# Reading a minibinder's interface with cutinase

Target, a fungal cutinase: MRTSLITLGLAAAVSAAPVALESRTTCYSGVYVIGVRGTDESAGYGSVASVVSSLLAAIPGSAGVALDYPASYLDPLYPTSVTDGINTLISLVQNYADSCSGDIVLVGFSQGGNVITDALAGGVDKPTPLTASYVDRISAITVFGDPTFTHGQSFDAGTDTSSDGIFSRGGDSLALLNTYASKIKSYCDTGDVYCASGDNSSAHGQEVPTWGSDAVSFIVSKST

Starting minibinder, 63 residues: QRNYTESDKRFAEFLKKALRDAIEEDPETGIRREDFENKGAYELQELILSNPEFLEAVMKYKP

Computed backbone of the complex, before any changes:
């Protein structure tokens, strides 16, 4: 049975200390934005900080949290870091959805995009993804420079229309991700070394500045 | 020896490409193809973290 804050009930014989309430998830009237940083970015929002900040300004009553995960390249190894990120993200989404009624928004860059899209759609030897009922609680998903980018999907954005990422998504995982397509924008620009398997080393650093305002508009449109 | 996932295999190939590119850029590195081409991701991790020249090479291509 859910315990409410009503202390006007008959709280007989409790000493001066109130009945201890379990630590509780804070619920927000706007969106709960989970930002997932890229490889080796410092703890926090990394490259998506500007998108998170813009969302909090655009949707009153919103809050952001940065995913606490390794975001590592070699130690732990990138795939291990992604697995840790997936498990942490799934727990955070489930806990918020179970405690609160407001919408969840996911925003990720690079490895953070890999984490998000694996959490939605799985992968070989990756954790079981979120169920569709939990994904119903997510109003919008935007990822930038995601190494799992696969061209030709309705949720693809940016200038890359012909190339796949270095860890491109396929098979049953890609099919599952497409069931959520109306909630997703995945930004990848031509030549990006990671999301487009290209040779333009500067493209990866430009996708968030270039597309961030489009992402905010998309998210606002999905989170009424 | 571990049973490598598709994700591990893809990441291993990414690291090998970085090492091959480093050899092409500077043949004087002391890195040889036979040192890494047949290794999996966790063997590559150990090799790279134990040898500064390998570490330097892959850090240029951090995803």

The site is built mostly from target loops. Y73, L74, L77, Y78 and P79 form a largely hydrophobic surface with I166, F167 and Y194, and the acidic D40 and D125 also meet the binder. All structures and binding outcomes here come from computation, and none has been measured.

Each variant is compared with the baseline, the best design so far. Substitutions always refer to the binder.

## Around target Y73

Binder V58, in helix 3, rests against target Y73 and hydrogen-bonds to it through the backbone. Does V58Y impair binding?

Prediction: Yes, binding is impaired. Y58 lies against target L74 instead, and binder L15 and M59 also lose Y73, although P63 gains contacts. The larger ring probably disturbs the packing around Y73.

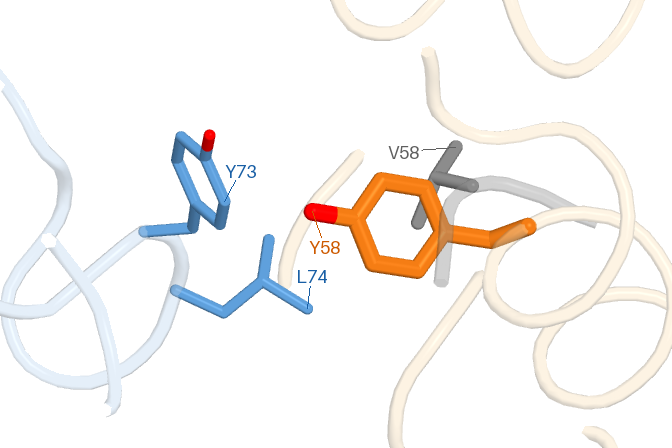
V58Y beside target Y73 and L74, with the old side chain gray, the new one orange and target residues blue. The close-ups each come from a single predicted structure, whose polar contacts are dashed; only those that persist from model to model count as bonds in the text.

Binder F11, in helix 1, nestles among target Y73, L77, Y78, P79 and F167. Which direction does affinity move with F11Y?

Prediction: Sharply downward. Y11 gains a hydrogen bond to the Y73 backbone but loses F167. Placing a hydroxyl in this hydrophobic pocket may cost more than the bond repays.

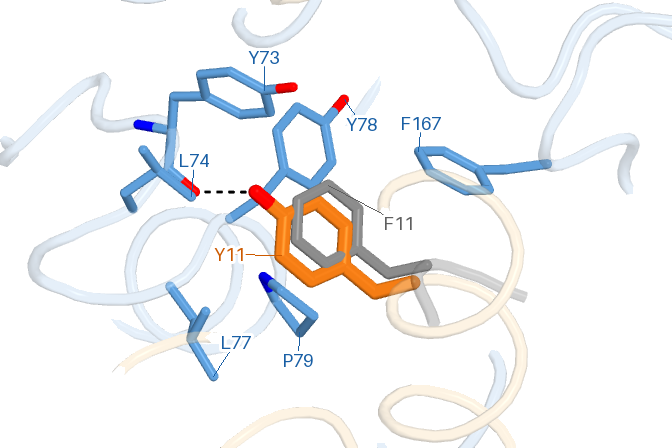
F11Y among target Y73, L74, L77, Y78, P79 and F167.

## Target L77 and the neighboring pocket

In helix 2, binder Y42 and Q45 both touch target L77, and Q45 hydrogen-bonds to the backbone of target L74. Is Y42S+Q45F harmful or helpful?

Prediction: Neither, apparently. S42 makes no lasting contact, F45 meets L77 without the hydrogen bond, and binder F11 trades L77 and F167 for L74. The new ring may offset the losses, but the two substitutions cannot be judged separately.

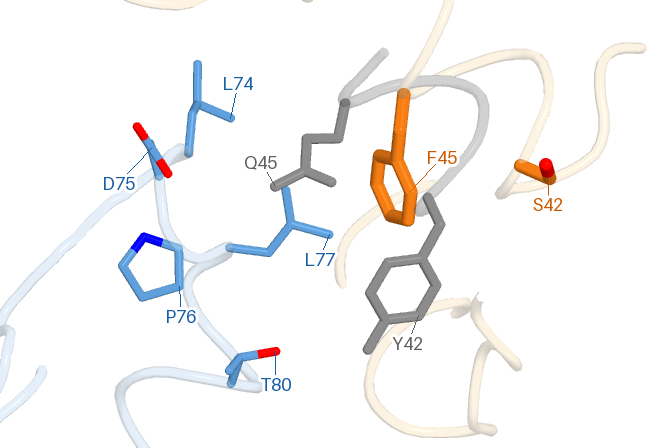
Y42S+Q45F with target L74, D75, P76, L77 and T80.

The baseline still has Q45, bonded to target L74 and touching L77. Would ordering Q45M give a better binder?

Prediction: No, a worse binder. M45 touches both leucines but cannot keep the hydrogen bond. That loss may matter when nothing compensates, though the preceding variant tolerates it.

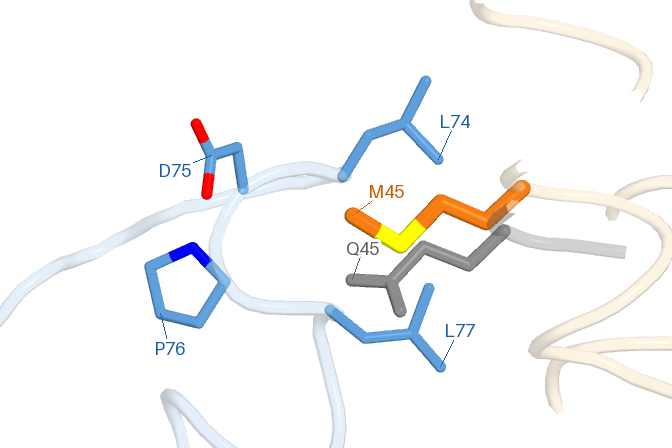
Q45M with target L74, D75, P76 and L77.

Binder F11 occupies the pocket that includes target Y73 and F167. Can the F11W variant out-bind the baseline?

Prediction: No, it falls short. W11 reaches the same target residues, so the contacts alone do not explain the drop. Its bulkier ring may fit less comfortably.

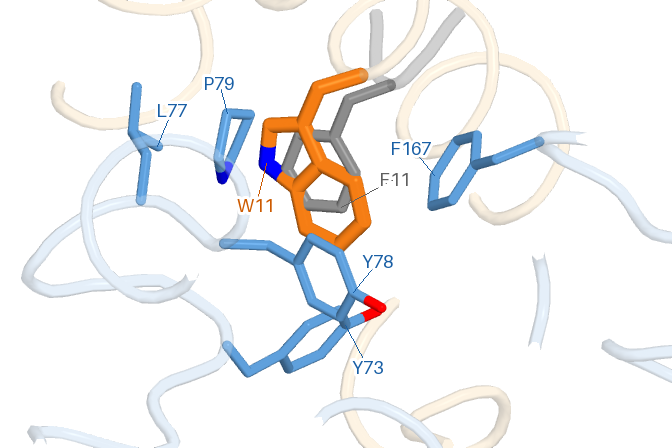
F11W among target Y73, L77, Y78, P79 and F167.

Binder A41, in helix 2, only grazes target L77. Is the A41I variant a stronger binder?

Prediction: Yes, stronger. I41 settles against L77, and its longer hydrophobic side chain likely covers surface that alanine leaves open. A41I joins the baseline.

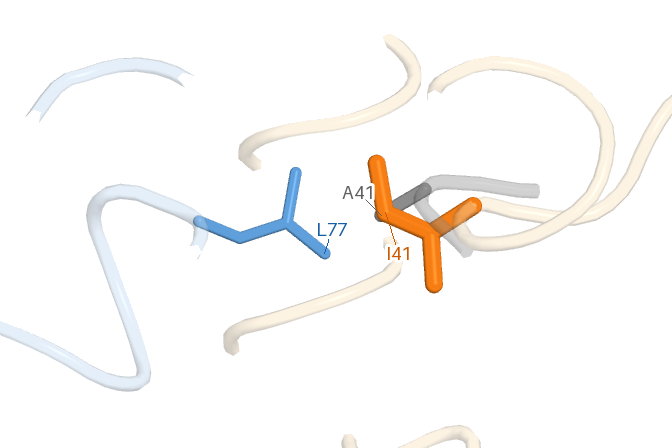
A41I beside target L77.

## The target-facing sides of the helices

Binder R10, in helix 1, lies against target F167 and hydrogen-bonds to the backbone of F167 and S168. Does R10V impair binding?

Prediction: No, it improves binding. V10 keeps the F167 contact without either bond. A compact nonpolar group may suit that ring better than a flexible, charged one that must shed water. R10V is carried forward.

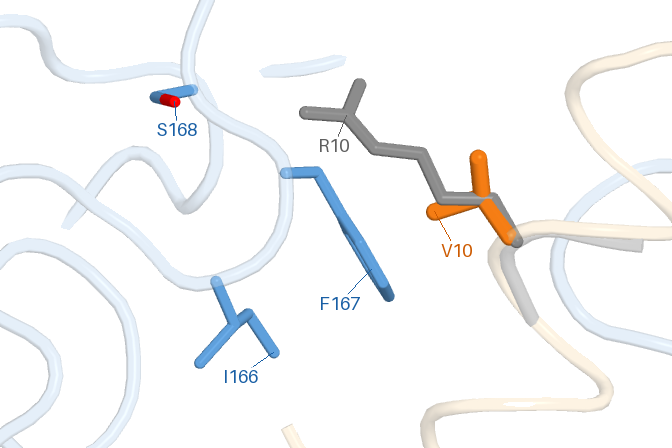
R10V with target I166, F167 and S168.

Binder S7, early in helix 1, brushes target P79, V124 and K126, while Q45 bonds to target L74 and touches L77. Which direction does affinity move with S7P+Q45E?

Prediction: Upward. P7 presses against K126, and E45 keeps L77 but loses the hydrogen bond. Proline often suits a helix's first turn and may steady this one, though neither substitution is tested alone. Both enter the baseline.

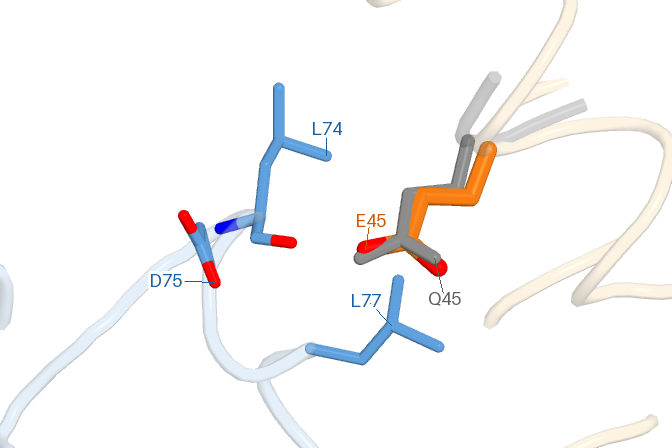
Q45E with target L74, D75 and L77.

Binder E45 now touches target L77, and Y61 in helix 3 skims target Y73 and Y194. Is E45Q+Y61F harmful or helpful?

Prediction: Helpful, apparently. Q45 regains its bond to the target L74 backbone, F61 stays marginal, and binder V58 gains packing against Y73. Glutamine can donate a hydrogen bond where glutamate cannot, a plausible reason, but Y61F may also contribute. Both are kept, returning position 45 to its starting residue.

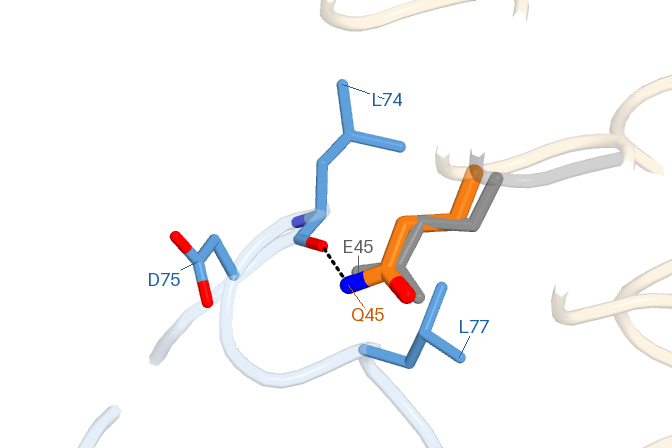
E45Q with target L74, D75 and L77.

## The binder's tail and helix 1

Binder K62 forms a salt bridge with target D40, touches T39 and Y73, and bonds through its backbone to Y194. Binder P63 sits against target Y73, Y78 and Y194, with backbone bonds to T39 and S110. Would ordering K62M+P63F give a better binder?

Prediction: No, a much worse binder. Both new residues make backbone bonds to Y194 and M62 touches Y73, but the tail's other contacts vanish. Binder F14, L15 and V58 also lose interactions with Y73. The lost charge, the lost proline shape or both may be responsible.

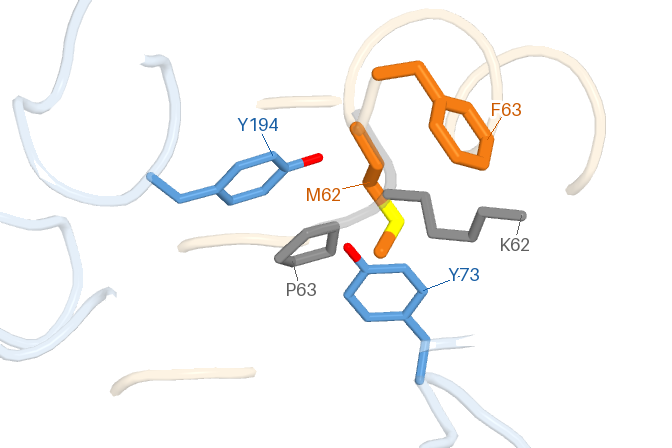
K62M+P63F with target Y73 and Y194, the old binder overlaid on the new pose.

Binder D8, in helix 1, scarcely reaches target P79. Can the D8Q variant out-bind the baseline?

Prediction: No, it ties. Q8 is just as peripheral, which probably explains why removing the charge matters little. The baseline keeps D8.

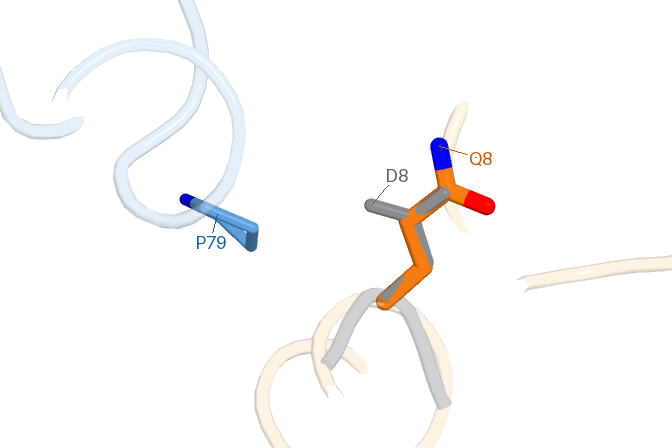
D8Q near target P79.

Binder F11 fills its hydrophobic pocket, and Q45 engages target L74 and L77. Is the F11I+Q45M variant a stronger binder?

Prediction: No, it is far weaker. The model finds no reliable bound arrangement, so there are no new contacts to interpret. Q45M alone is unfavorable in the starting design, and removing the aromatic ring may add to the cost.

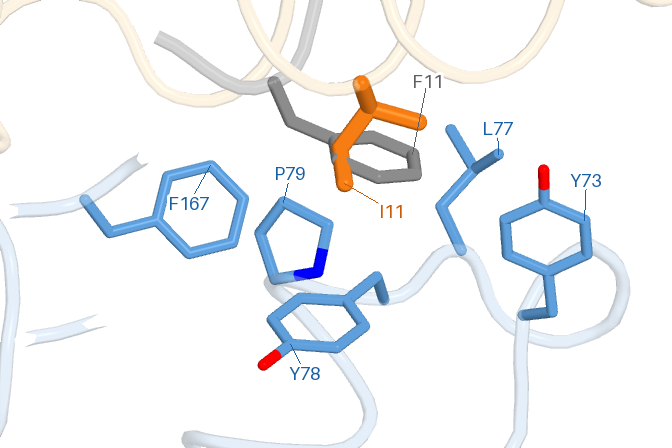
F11I with target Y73, L77, Y78, P79 and F167.

The ring of binder F11 spans target Y73, L77, Y78, P79 and F167. Does F11M impair binding?

Prediction: Yes, binding is severely impaired. M11 loses L77 and F167, and binder F14 also parts from F167, while P7 gains target P79. A flexible chain seems unable to fill the space as the flat ring does.

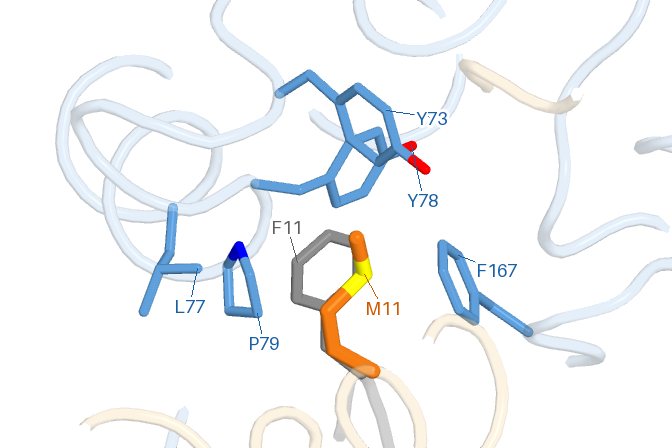
F11M among target Y73, L77, Y78, P79 and F167.

## Along target L74 and L77

Binder I41 and Y42 both lean on target L77. Which direction does affinity move with I41V+Y42F?

Prediction: Nowhere; it stays about level. V41 and F42 both retain L77, although binder L15 loses target L74. These conservative changes seem to preserve enough hydrophobic cover. The baseline is unchanged.

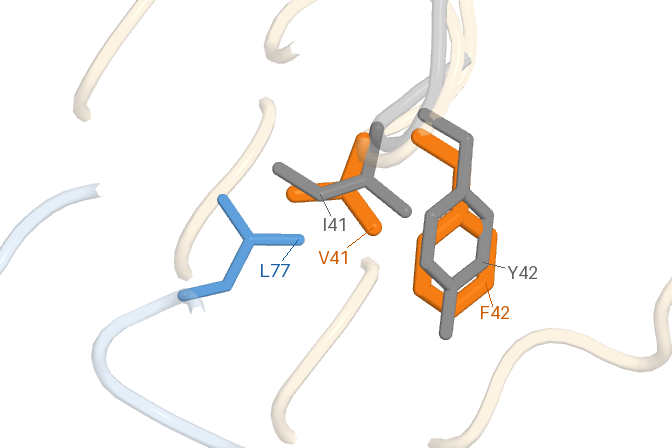
I41V+Y42F beside target L77.

Binder I41 meets target L77 with a branched side chain. Is I41L harmful or helpful?

Prediction: Neither, apparently. L41 makes the same contact, suggesting that reaching L77 matters more than where the chain branches. I41 stays.

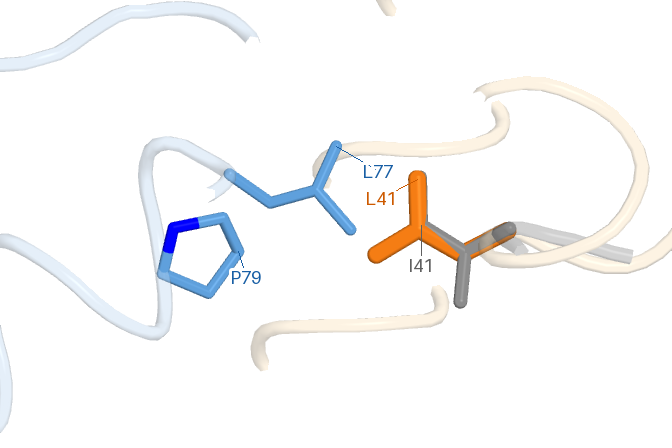
I41L with target L77 and P79.

Binder L55, in helix 3, has only glancing contact with target L74. Would ordering L55K give a better binder?

Prediction: No, an equivalent binder. K55 remains at the margin, where its charge can probably stay in water. Binder L49 and V58 pick up target D75 and L74, respectively, while P63 loses its bond to target S110. L55 is retained.

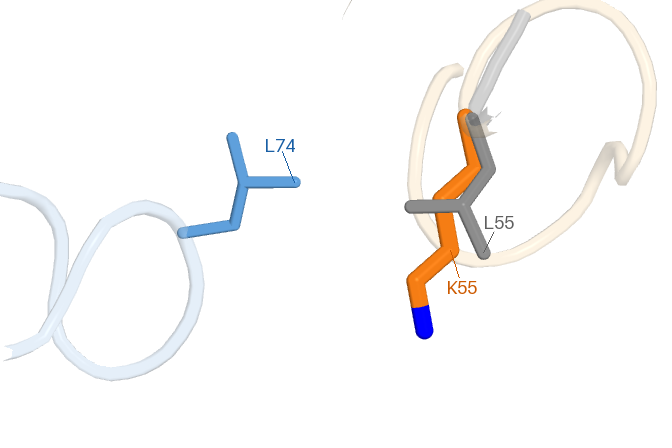
L55K near target L74.

## Helix 1 and the loop leading into it

Binder F14 lies against target Y73, I166 and F167. Can the F14Y variant out-bind the baseline?

Prediction: No, it ties. Y14 holds I166 and F167 but loses Y73. A hydroxyl seems easier to accommodate here than at position 11. The baseline keeps F14.

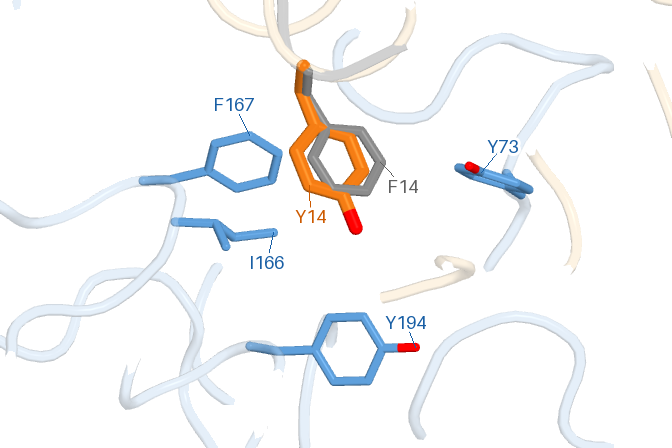
F14Y with target Y73, I166, F167 and Y194.

Binder T5, in the loop before helix 1, touches target D125. Is the T5K variant a stronger binder?

Prediction: No, it is weaker. K5 forms no salt bridge with D125 and only brushes target V124. Binder Y4 gains target G123, but binder E6 loses its packing and backbone bond to D125 while their negative charges sit close. The loop appears to shift into a less favorable arrangement.

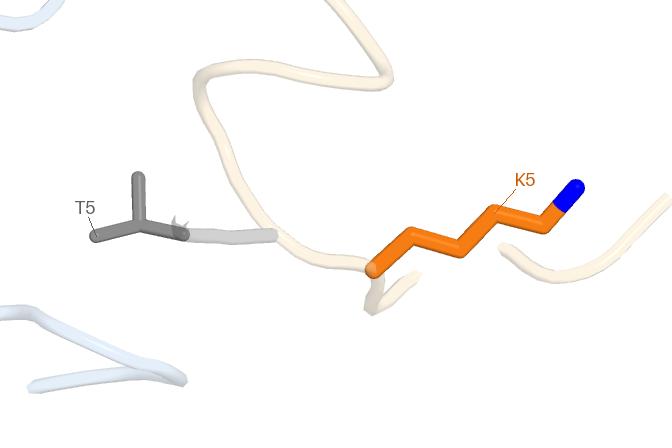
T5K, with the old binder overlaid on the new pose and no target residue near enough to draw.

## The whole interface

The best design carries S7P+R10V+A41I+Y61F and is predicted to bind far better than the start, with a confidently modelled interface.

Its sequence: QRNYTEPDKVFAEFLKKALRDAIEEDPETGIRREDFENKGIYELQELILSNPEFLEAVMKFKP

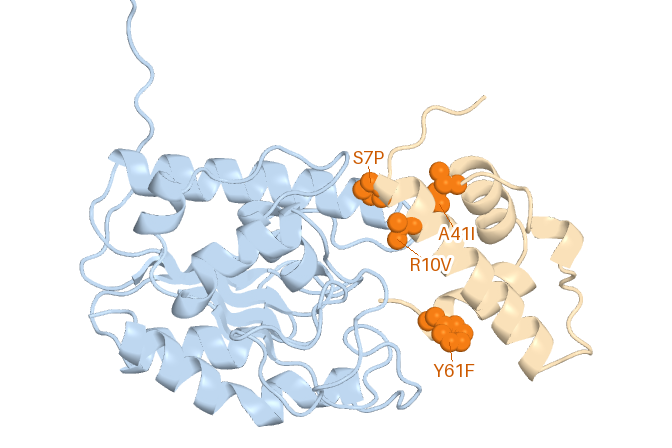
The final complex, with the target pale blue, the binder pale orange and side chains that differ from the start as orange spheres.

The predictions favor phenylalanine at binder position 11, in the pocket formed by target Y73, L77, Y78, P79 and F167. Tryptophan fares worse there, and tyrosine and methionine much worse. Nearby, they prefer valine to arginine at position 10 and accept phenylalanine or tyrosine at 14. Against target L77, they favor an aliphatic side chain larger than alanine at 41.

Among polar contacts, the predictions support binder Q45 as a donor to the target L74 backbone, though some paired substitutions manage without it. They also favor keeping the K62 and P63 tail, which links to target D40 and the nearby tyrosines. Binder P7 and F61 belong to favorable pairs, without individual proof, and positions 8 and 55 tolerate the changes in charge tried. The predictions argue against a bulky tyrosine in place of binder V58, methionine at 45, and lysine in place of T5, even with an acidic target residue close by.